Mutating an antibody Fv against a DUF3850 protein

The surface covered by this antibody Fv centred on a short helix carrying valine and phenylalanine, flanked by acidic side chains and bordered by strands and loops. It belonged to a DUF3850 domain-containing protein from Arundinibacter roseus.

Target sequence: MNEYAITSTPIRYENLIQGNLKFLIIEQVFFDEKVCIGDRLMIKERCAIKGEFTGRSAEFMITSVEKSFTMKGLHEAFLGLSITKISEKLNGSI

Starting Fv: VH: QVQLVESGGGVVQPGRSLRLSCAASGFNFSYAGLHWVRQAPGKGLEWVAVIMITQDQDSYIESVKGRFTISRDNSKNTLYLQMNSLRVEDTAVYYCALTRVKGNKIYYNWGQGTLVTVSS VL: DVVMTQSPLSLAVTLGQPASISCRSTQSLVSSDGKISVNWFQQRPGQSPRRLIYKYSNRDSGVPDRFSGSESGTDFTLKISRVEAEDVGLYYCMQSNQPIRTFGQGTKVEIK

Computed backbone of the complex, before any changes:
Amino acid sequence: MNEYAITSTPIRYENLIQGNLKFLIIEQVFFDEKVCIGDRLMIKERCAIKGEFTGRSAEFMITSVEKSFTMKGLHEAFLGLSITKISEKLNGSI
Amino acid sequence: QVQLVESGGGVVQPGRSLRLSCAASGFNFSYAGLHWVRQAPGKGLEWVAVIMITQDQDSYIESVKGRFTISRDNSKNTLYLQMNSLRVEDTAVYYCALTRVKGNKIYYNWGQGTLVTVSS
Amino acid sequence: DVVMTQSPLSLAVTLGQPASISCRSTQSLVSSDGKISVNWFQQRPGQSPRRLIYKYSNRDSGVPDRFSGSESGTDFTLKISRVEAEDVGLYYCMQSNQPIRTFGQGTKVEIK
């Protein structure tokens, strides 16, 4: 089980936390290894203007992985991920 | 043909700034991973910074955080590295590098490098 | 951060003889599906780096079969079965399990 970290703008982060957004597209080229179902994704909120982390983060589990081979219209540079929230960190620890 | 050409290197005193540019051609710039890698004289390669496309995020090695900024201009097919508060230990050849996916395989391409010398 | 430690840092080899370079990571680089994100690069004098091996043992296109890679846990090995004059240069292991890659210190290979 692998764990990855990515950043999110505050608006997108809030939609992820609220469950309004359950899907991400990520760049395959930054992760040389395959992302698998069951892998963990730590999403960290980052201020869009100042570029500083706000201290909020949440852990998600990857529930599906789509590639250009299986999803026409998705460029081969990207992966499509379905995700489900596991936990939130509210105090900026870790 | 994929081309990466770095520019902006030179000799500067500690505490000063430089901006490196990497002009790219021969590939779809918007679908490439973009990186800066450096090599200090007589030393090994060190991956310095990366900029992601879809998540609007950039990552840096600890020694340059707060001083260096990676950025891209897709309209000009150009990658930048703004280097502020330069230190002697930042002296290195700086390579622009890209990663591309083709057929479930990642390909690497490198520029020729541009020399940055920080000395008093 | 993942630290990659190479040994030796310098290696003098007689033409036609084998060479072996090792690399150790501070963390497991095995993904949940068993894949291993370790690469080997060659940098000939005055040139940009070139990948030799990806996913610890797969040769990149155009890489001679005298180059091979292997793993044992967190230890990785690049072998050159018969060193040729063109093999002079610097060799790096690199982990690609993270967006910021990490290189080993490099191993300088020379003909003695």

All structures and outcomes here were computed predictions, not measurements. Binder residues carry H: for the heavy chain or L: for the light chain, and target residues have no prefix. Numbering is sequential along each chain and follows no antibody scheme. Each round mutated the incumbent, the best design so far.

In round 1, H:D58->N ranked about level with the starting design. The CDR-H2 aspartate had made a salt bridge and a backbone hydrogen bond to R46, whereas asparagine kept no lasting contact. The charge pair therefore seemed dispensable.

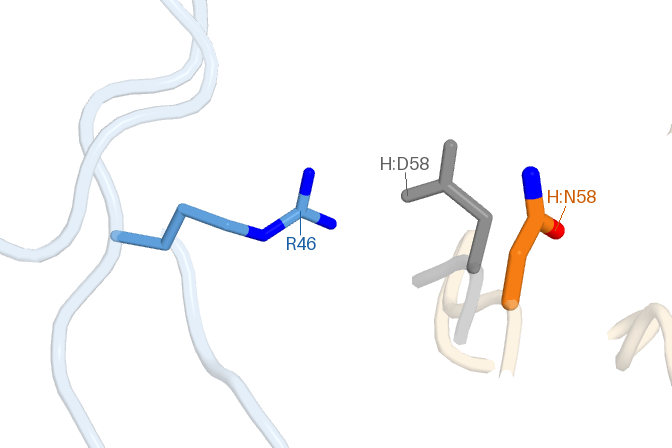
H:D58->N beside R46, with the old side chain gray, the new one orange and target residues blue. Throughout, dashed lines are the polar contacts of just the one model drawn; the text follows the consensus of the predictions, so the two can differ.

In round 2, H:D56->T left the ranking essentially unchanged, and the starting design stayed. This CDR-H2 aspartate had only grazed T7, and threonine found no steady partner, so little was exchanged.

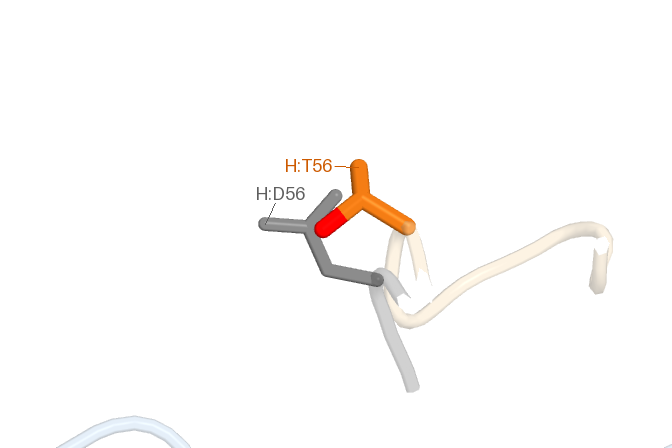
H:D56->T, with no target residue near enough to draw.

Round 3 combined H:T99->L/L:D33->K, which ranked higher and became the incumbent. In CDR-H3, leucine lay against V29 as threonine had, plausibly suiting that nonpolar side chain better. In CDR-L1, lysine gave up the aspartate's contact with C36. The binder also shifted, bringing H:T54 against I26 and H:Q57 against R46. Neither mutation could be credited alone.

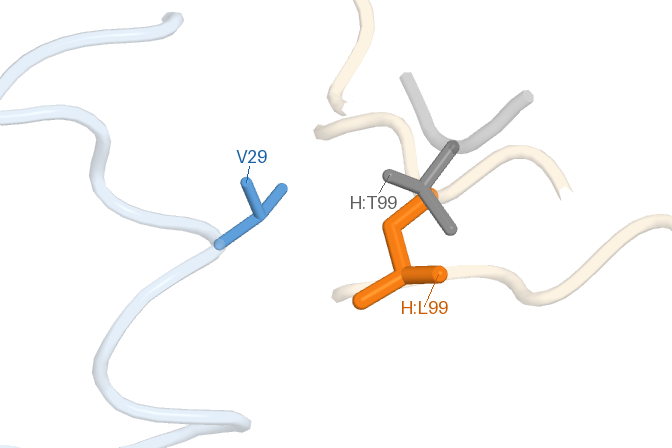
H:T99->L beside V29.

Round 4, H:Q55->E, roughly tied with the incumbent and was not kept. A CDR-H2 hydrogen bond to T7 gave way to a salt bridge with R12, while H:Q57 traded R46 for the T7 backbone. Gains and losses may have cancelled.

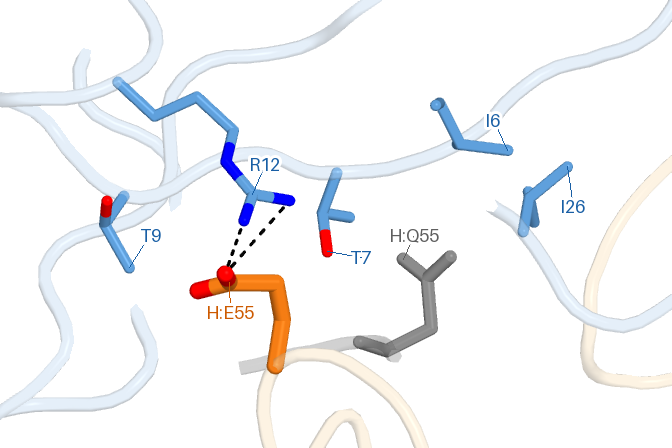
H:Q55->E among I6, T7, T9, R12 and I26.

In round 5, H:G33->L/L:S37->E ranked far lower. The CDR-H1 glycine had brushed V29, and the CDR-L1 serine N2 and Y4. The variant could not be placed reliably on the target, so crowding by either larger side chain remained conjecture.

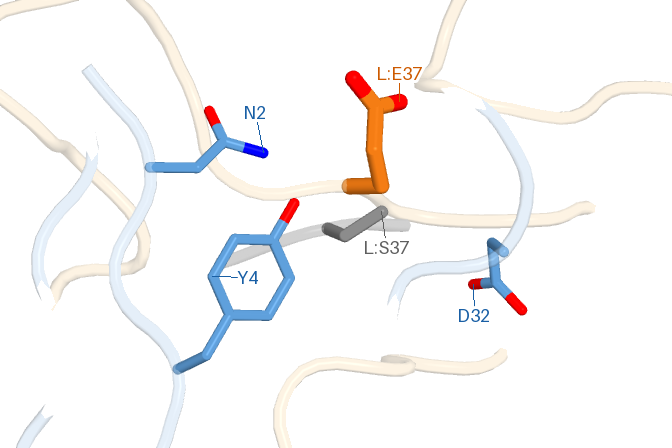
L:S37->E laid onto the earlier pose, near N2, Y4 and D32.

Round 6 brought L:S32->R/L:N97->M, predicted to bind much worse. Neither residue at L:32 held the target steadily. The CDR-L3 asparagine, however, had rested on Y4 and paired backbones with A5, while methionine only skimmed Y4 in a shifted pose. Disturbing this pairing with a target strand may have been costly.

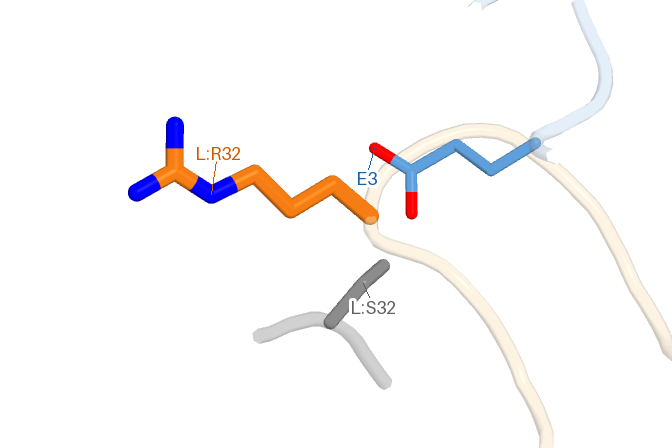
L:S32->R near E3, with the old binder laid onto the new pose.

With H:T54->P/L:V30->L, round 7 ranked far worse and gave no dependable binding geometry. The CDR-H2 threonine had nestled among I25, I26, E27 and F78, hydrogen bonding to E27 through both backbone and side chain. Proline lacks the amide hydrogen and the hydroxyl, making it a likely culprit, although the CDR-L1 valine's backbone bond to K89 was also at stake.

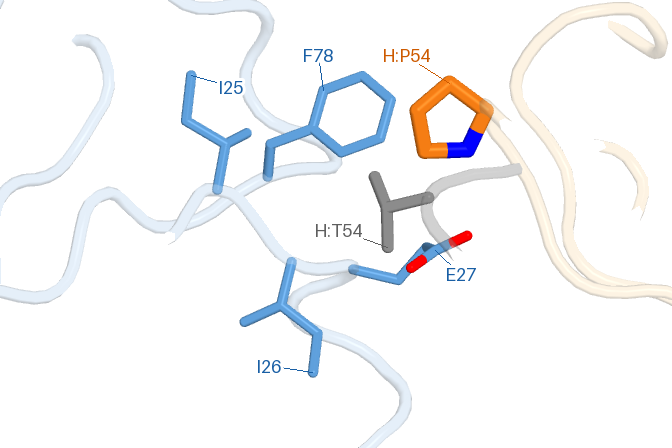
H:T54->P laid onto the earlier pose, among I25, I26, E27 and F78.

Round 8, H:I53->T/L:N39->Y, also ranked much lower. The isoleucine had touched F78 and bonded to E27 through its backbone, and the CDR-L1 asparagine had hydrogen bonded to D32. Less nonpolar surface by F78 or excess bulk by D32 could have been responsible, but no trustworthy model of the complex emerged.

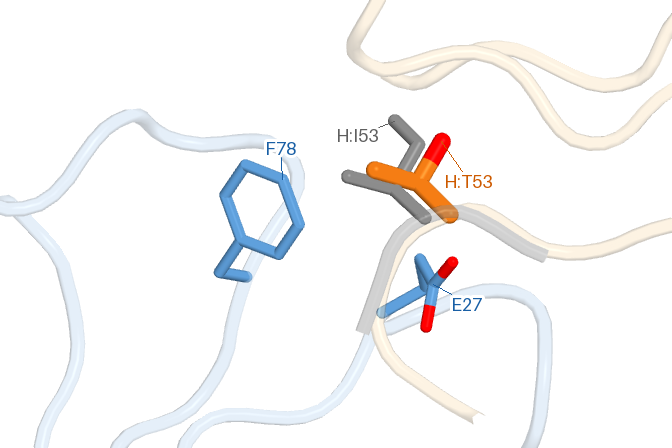
H:I53->T beside E27 and F78.

In round 9, L:S32->E/L:K33->D ranked lower. Two unengaged CDR-L1 positions gained contacts: glutamate lay against M1 and bonded to its backbone, and aspartate returned to C36. Yet the glutamate sat near the like-charged D39, and the binder shifted, losing CDR-H2 contacts with R46. These costs perhaps outweighed the gains.

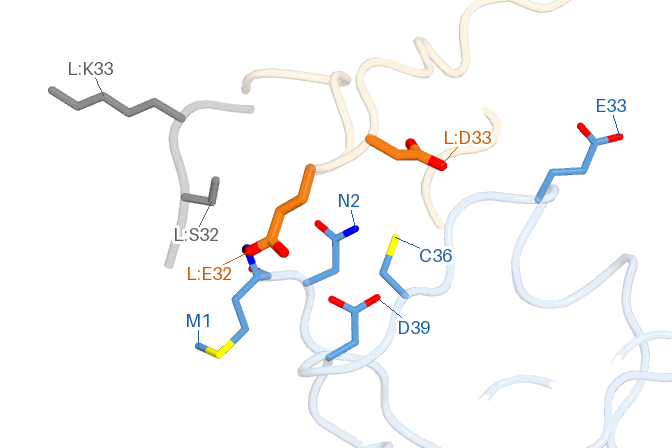
L:S32->E/L:K33->D near M1, C36 and D39, with the old binder laid onto the new pose.

Round 10 paired L:S37->R/L:P99->G and ranked far lower, leaving the binder's placement uncertain. The serine had lightly met N2 and Y4, and the CDR-L3 proline had leaned on F30. Glycine removed that ring and probably loosened the loop, while arginine, like glutamate earlier, may have been too long for L:37.

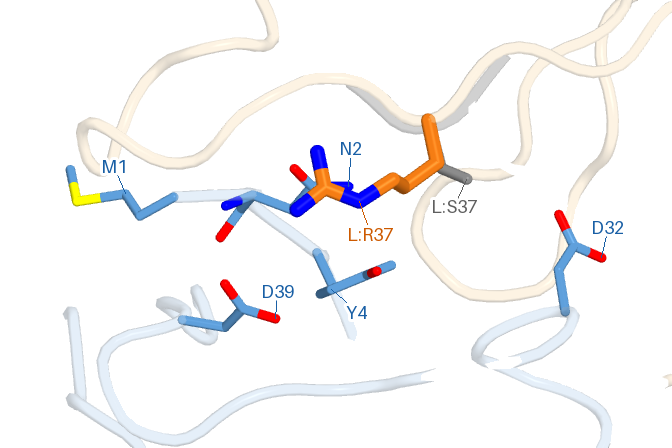
L:S37->R laid onto the earlier pose, near N2, Y4, D32 and D39.

In round 11, L:S96->K was predicted to bind worse. The CDR-L3 serine had sat against D32 and hydrogen bonded to it. Lysine, despite its complementary charge, bonded to the F30 backbone instead, and backbone bonds from H:I106 to E33 and L:K35 to M1 disappeared. Fit apparently mattered more here than charge.

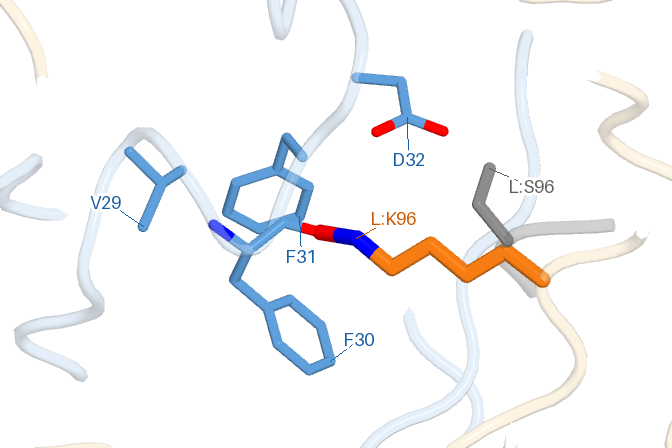
L:S96->K near V29, F30, F31 and D32, with the old binder laid onto the new pose.

Round 12 introduced H:V101->I/H:N104->D, which ranked better and was carried forward. In CDR-H3, valine had touched Q28, E76 and A77, whereas isoleucine kept only Q28. Asparagine had skirted Q28, E33, K67 and F69, and aspartate had no stable partner. Although H:I53 gained contact with E27 and L:Q98 with A5, the contacts did not clearly explain the improvement.

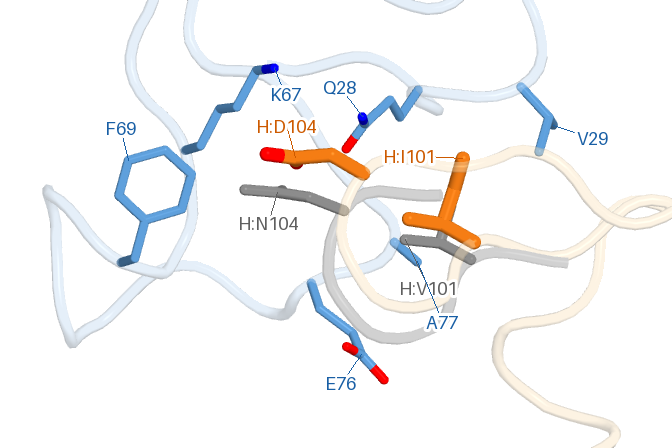
H:V101->I/H:N104->D among Q28, V29, K67, F69, E76 and A77.

In round 13, H:Q57->W/L:S31->N ranked much worse. Tryptophan spread over S8, T9 and R46 but lost glutamine's hydrogen bonds to R46. In CDR-L1, asparagine lost serine's bonds to E3, and the pose moved. Aromatic bulk seemingly did not compensate for the polar contacts lost at the two sites.

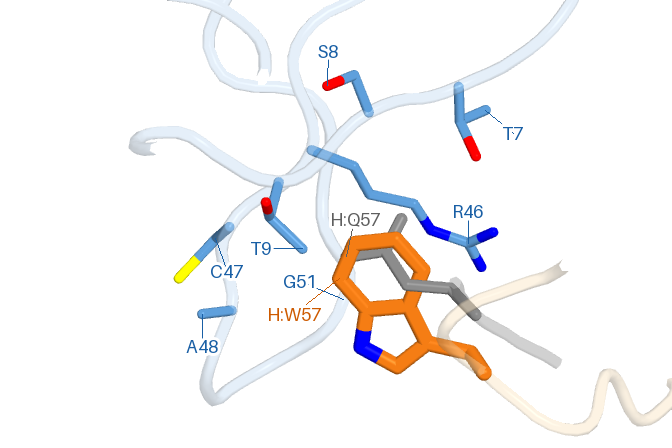
H:Q57->W near S8, T9, R46 and C47.

Round 14, H:D104->G/H:K105->E, ranked far lower. Neither CDR-H3 position held the target before or after, and only a bond from H:Q57 to the R46 backbone vanished. The contacts left so large a drop unexplained, though altered loop shape or charge distribution was possible.

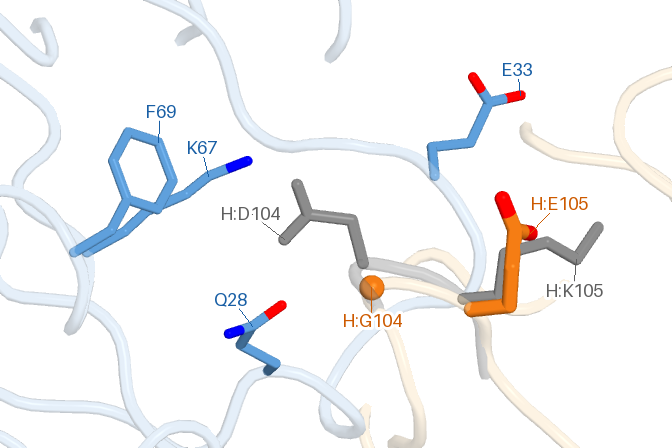
H:D104->G/H:K105->E near Q28, E33, K67 and F69.

Round 15 tested H:Y31->E/L:Y56->E, predicted to bind far worse. The CDR-H1 tyrosine had covered H75, A77 and F78. Glutamate kept H75 and A77 but lost F78 and put a negative charge beside E76, plausibly a double penalty. The CDR-L2 mutation removed a glancing contact with N2 and may also have contributed.

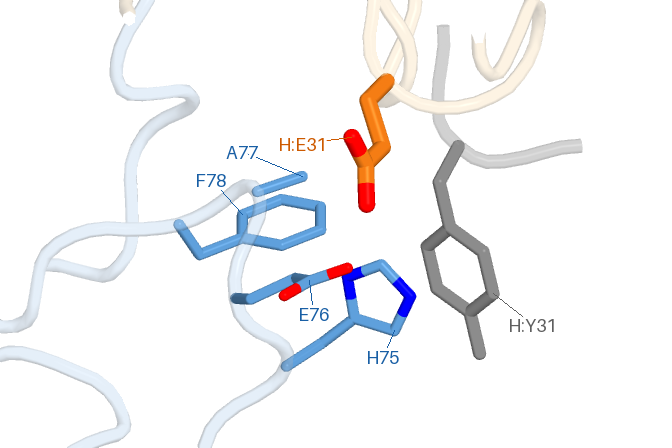
H:Y31->E beside H75, E76, A77 and F78.

In round 16, L:G34->L ranked higher and took over as incumbent. The CDR-L1 glycine had offered a backbone hydrogen bond to E3, whereas leucine settled against M1 and R40, whose long side chains both present nonpolar surface. This lone mutation earned the credit, probably through added packing, although contacts with R46 also rearranged and L:R51 gained a bond to the D32 backbone.

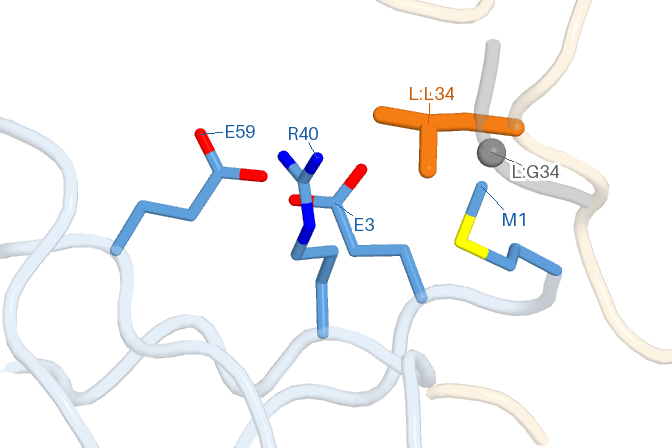
L:G34->L among M1, E3, R40 and E59.

In round 17, L:S96->G/L:Q98->E ranked worse. Glutamate met A5 and formed a salt bridge with K44, both of which glutamine had scarcely reached. Glycine, however, retained little of serine's contact with D32. As with lysine earlier, losing that serine may have hurt, but the two CDR-L3 mutations were not separated.

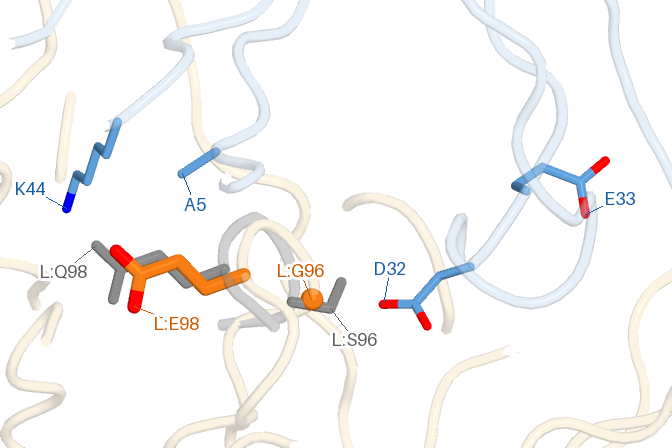
L:S96->G/L:Q98->E near A5, D32, E33 and K44.

Round 18, L:Q98->F, ranked far lower. Phenylalanine pressed on A5 where glutamine had merely brushed it, and H:D104 gained a salt bridge with K67. However, L:N97 left Y4 and L:K35 lost its backbone pairing with E3, suggesting that the ring unsettled the light chain's fit along that strand.

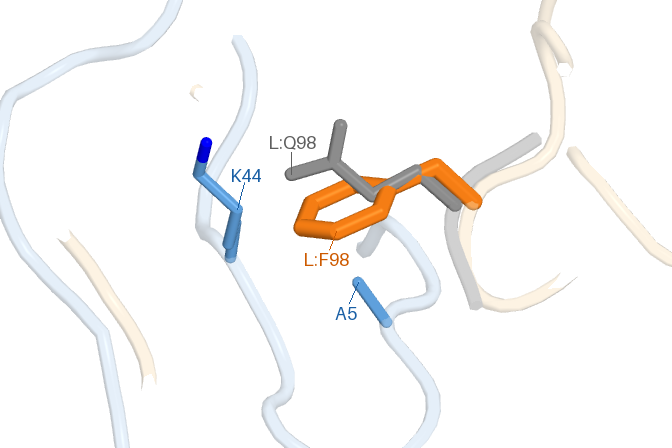
L:Q98->F beside A5 and K44.

The best design overall came from round 16 and carried H:T99->L/H:V101->I/H:N104->D/L:D33->K/L:G34->L. It ranked far higher than the start, and its interface was predicted with moderate confidence.

Final Fv: VH: QVQLVESGGGVVQPGRSLRLSCAASGFNFSYAGLHWVRQAPGKGLEWVAVIMITQDQDSYIESVKGRFTISRDNSKNTLYLQMNSLRVEDTAVYYCALLRIKGDKIYYNWGQGTLVTVSS VL: DVVMTQSPLSLAVTLGQPASISCRSTQSLVSSKLKISVNWFQQRPGQSPRRLIYKYSNRDSGVPDRFSGSESGTDFTLKISRVEAEDVGLYYCMQSNQPIRTFGQGTKVEIK

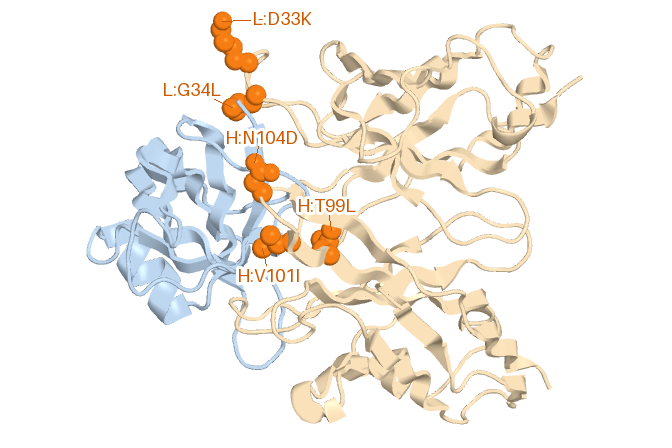
The final complex, with the target pale blue, the binder pale orange and side chains that differ from the start as orange spheres.

For this target, the predictions favored nonpolar side chains around the helix: H:L99, H:I101 and H:I106 against V29, and H:M52 and L:P99 against F30. They favored aromatic H:Y31 and aliphatic H:I53 by F78, and leucine at L:34 against M1 and R40, the only gain traced to a single mutation. Compact polar residues met the flanking acids, H:T54 at E27 and L:S96 at D32, while L:K35 and L:N97 paired backbones with the target's N-terminal stretch.

The predictions disfavored lysine at L:96 and phenylalanine at L:98. Less directly, paired mutations argued against long charged residues at L:37, proline at H:54, and acids facing E76 or D39. Salt bridges were a poor guide to rank, and the favored design added nonpolar packing while preserving its hydrogen bonding to E27, D32 and the N-terminal strand.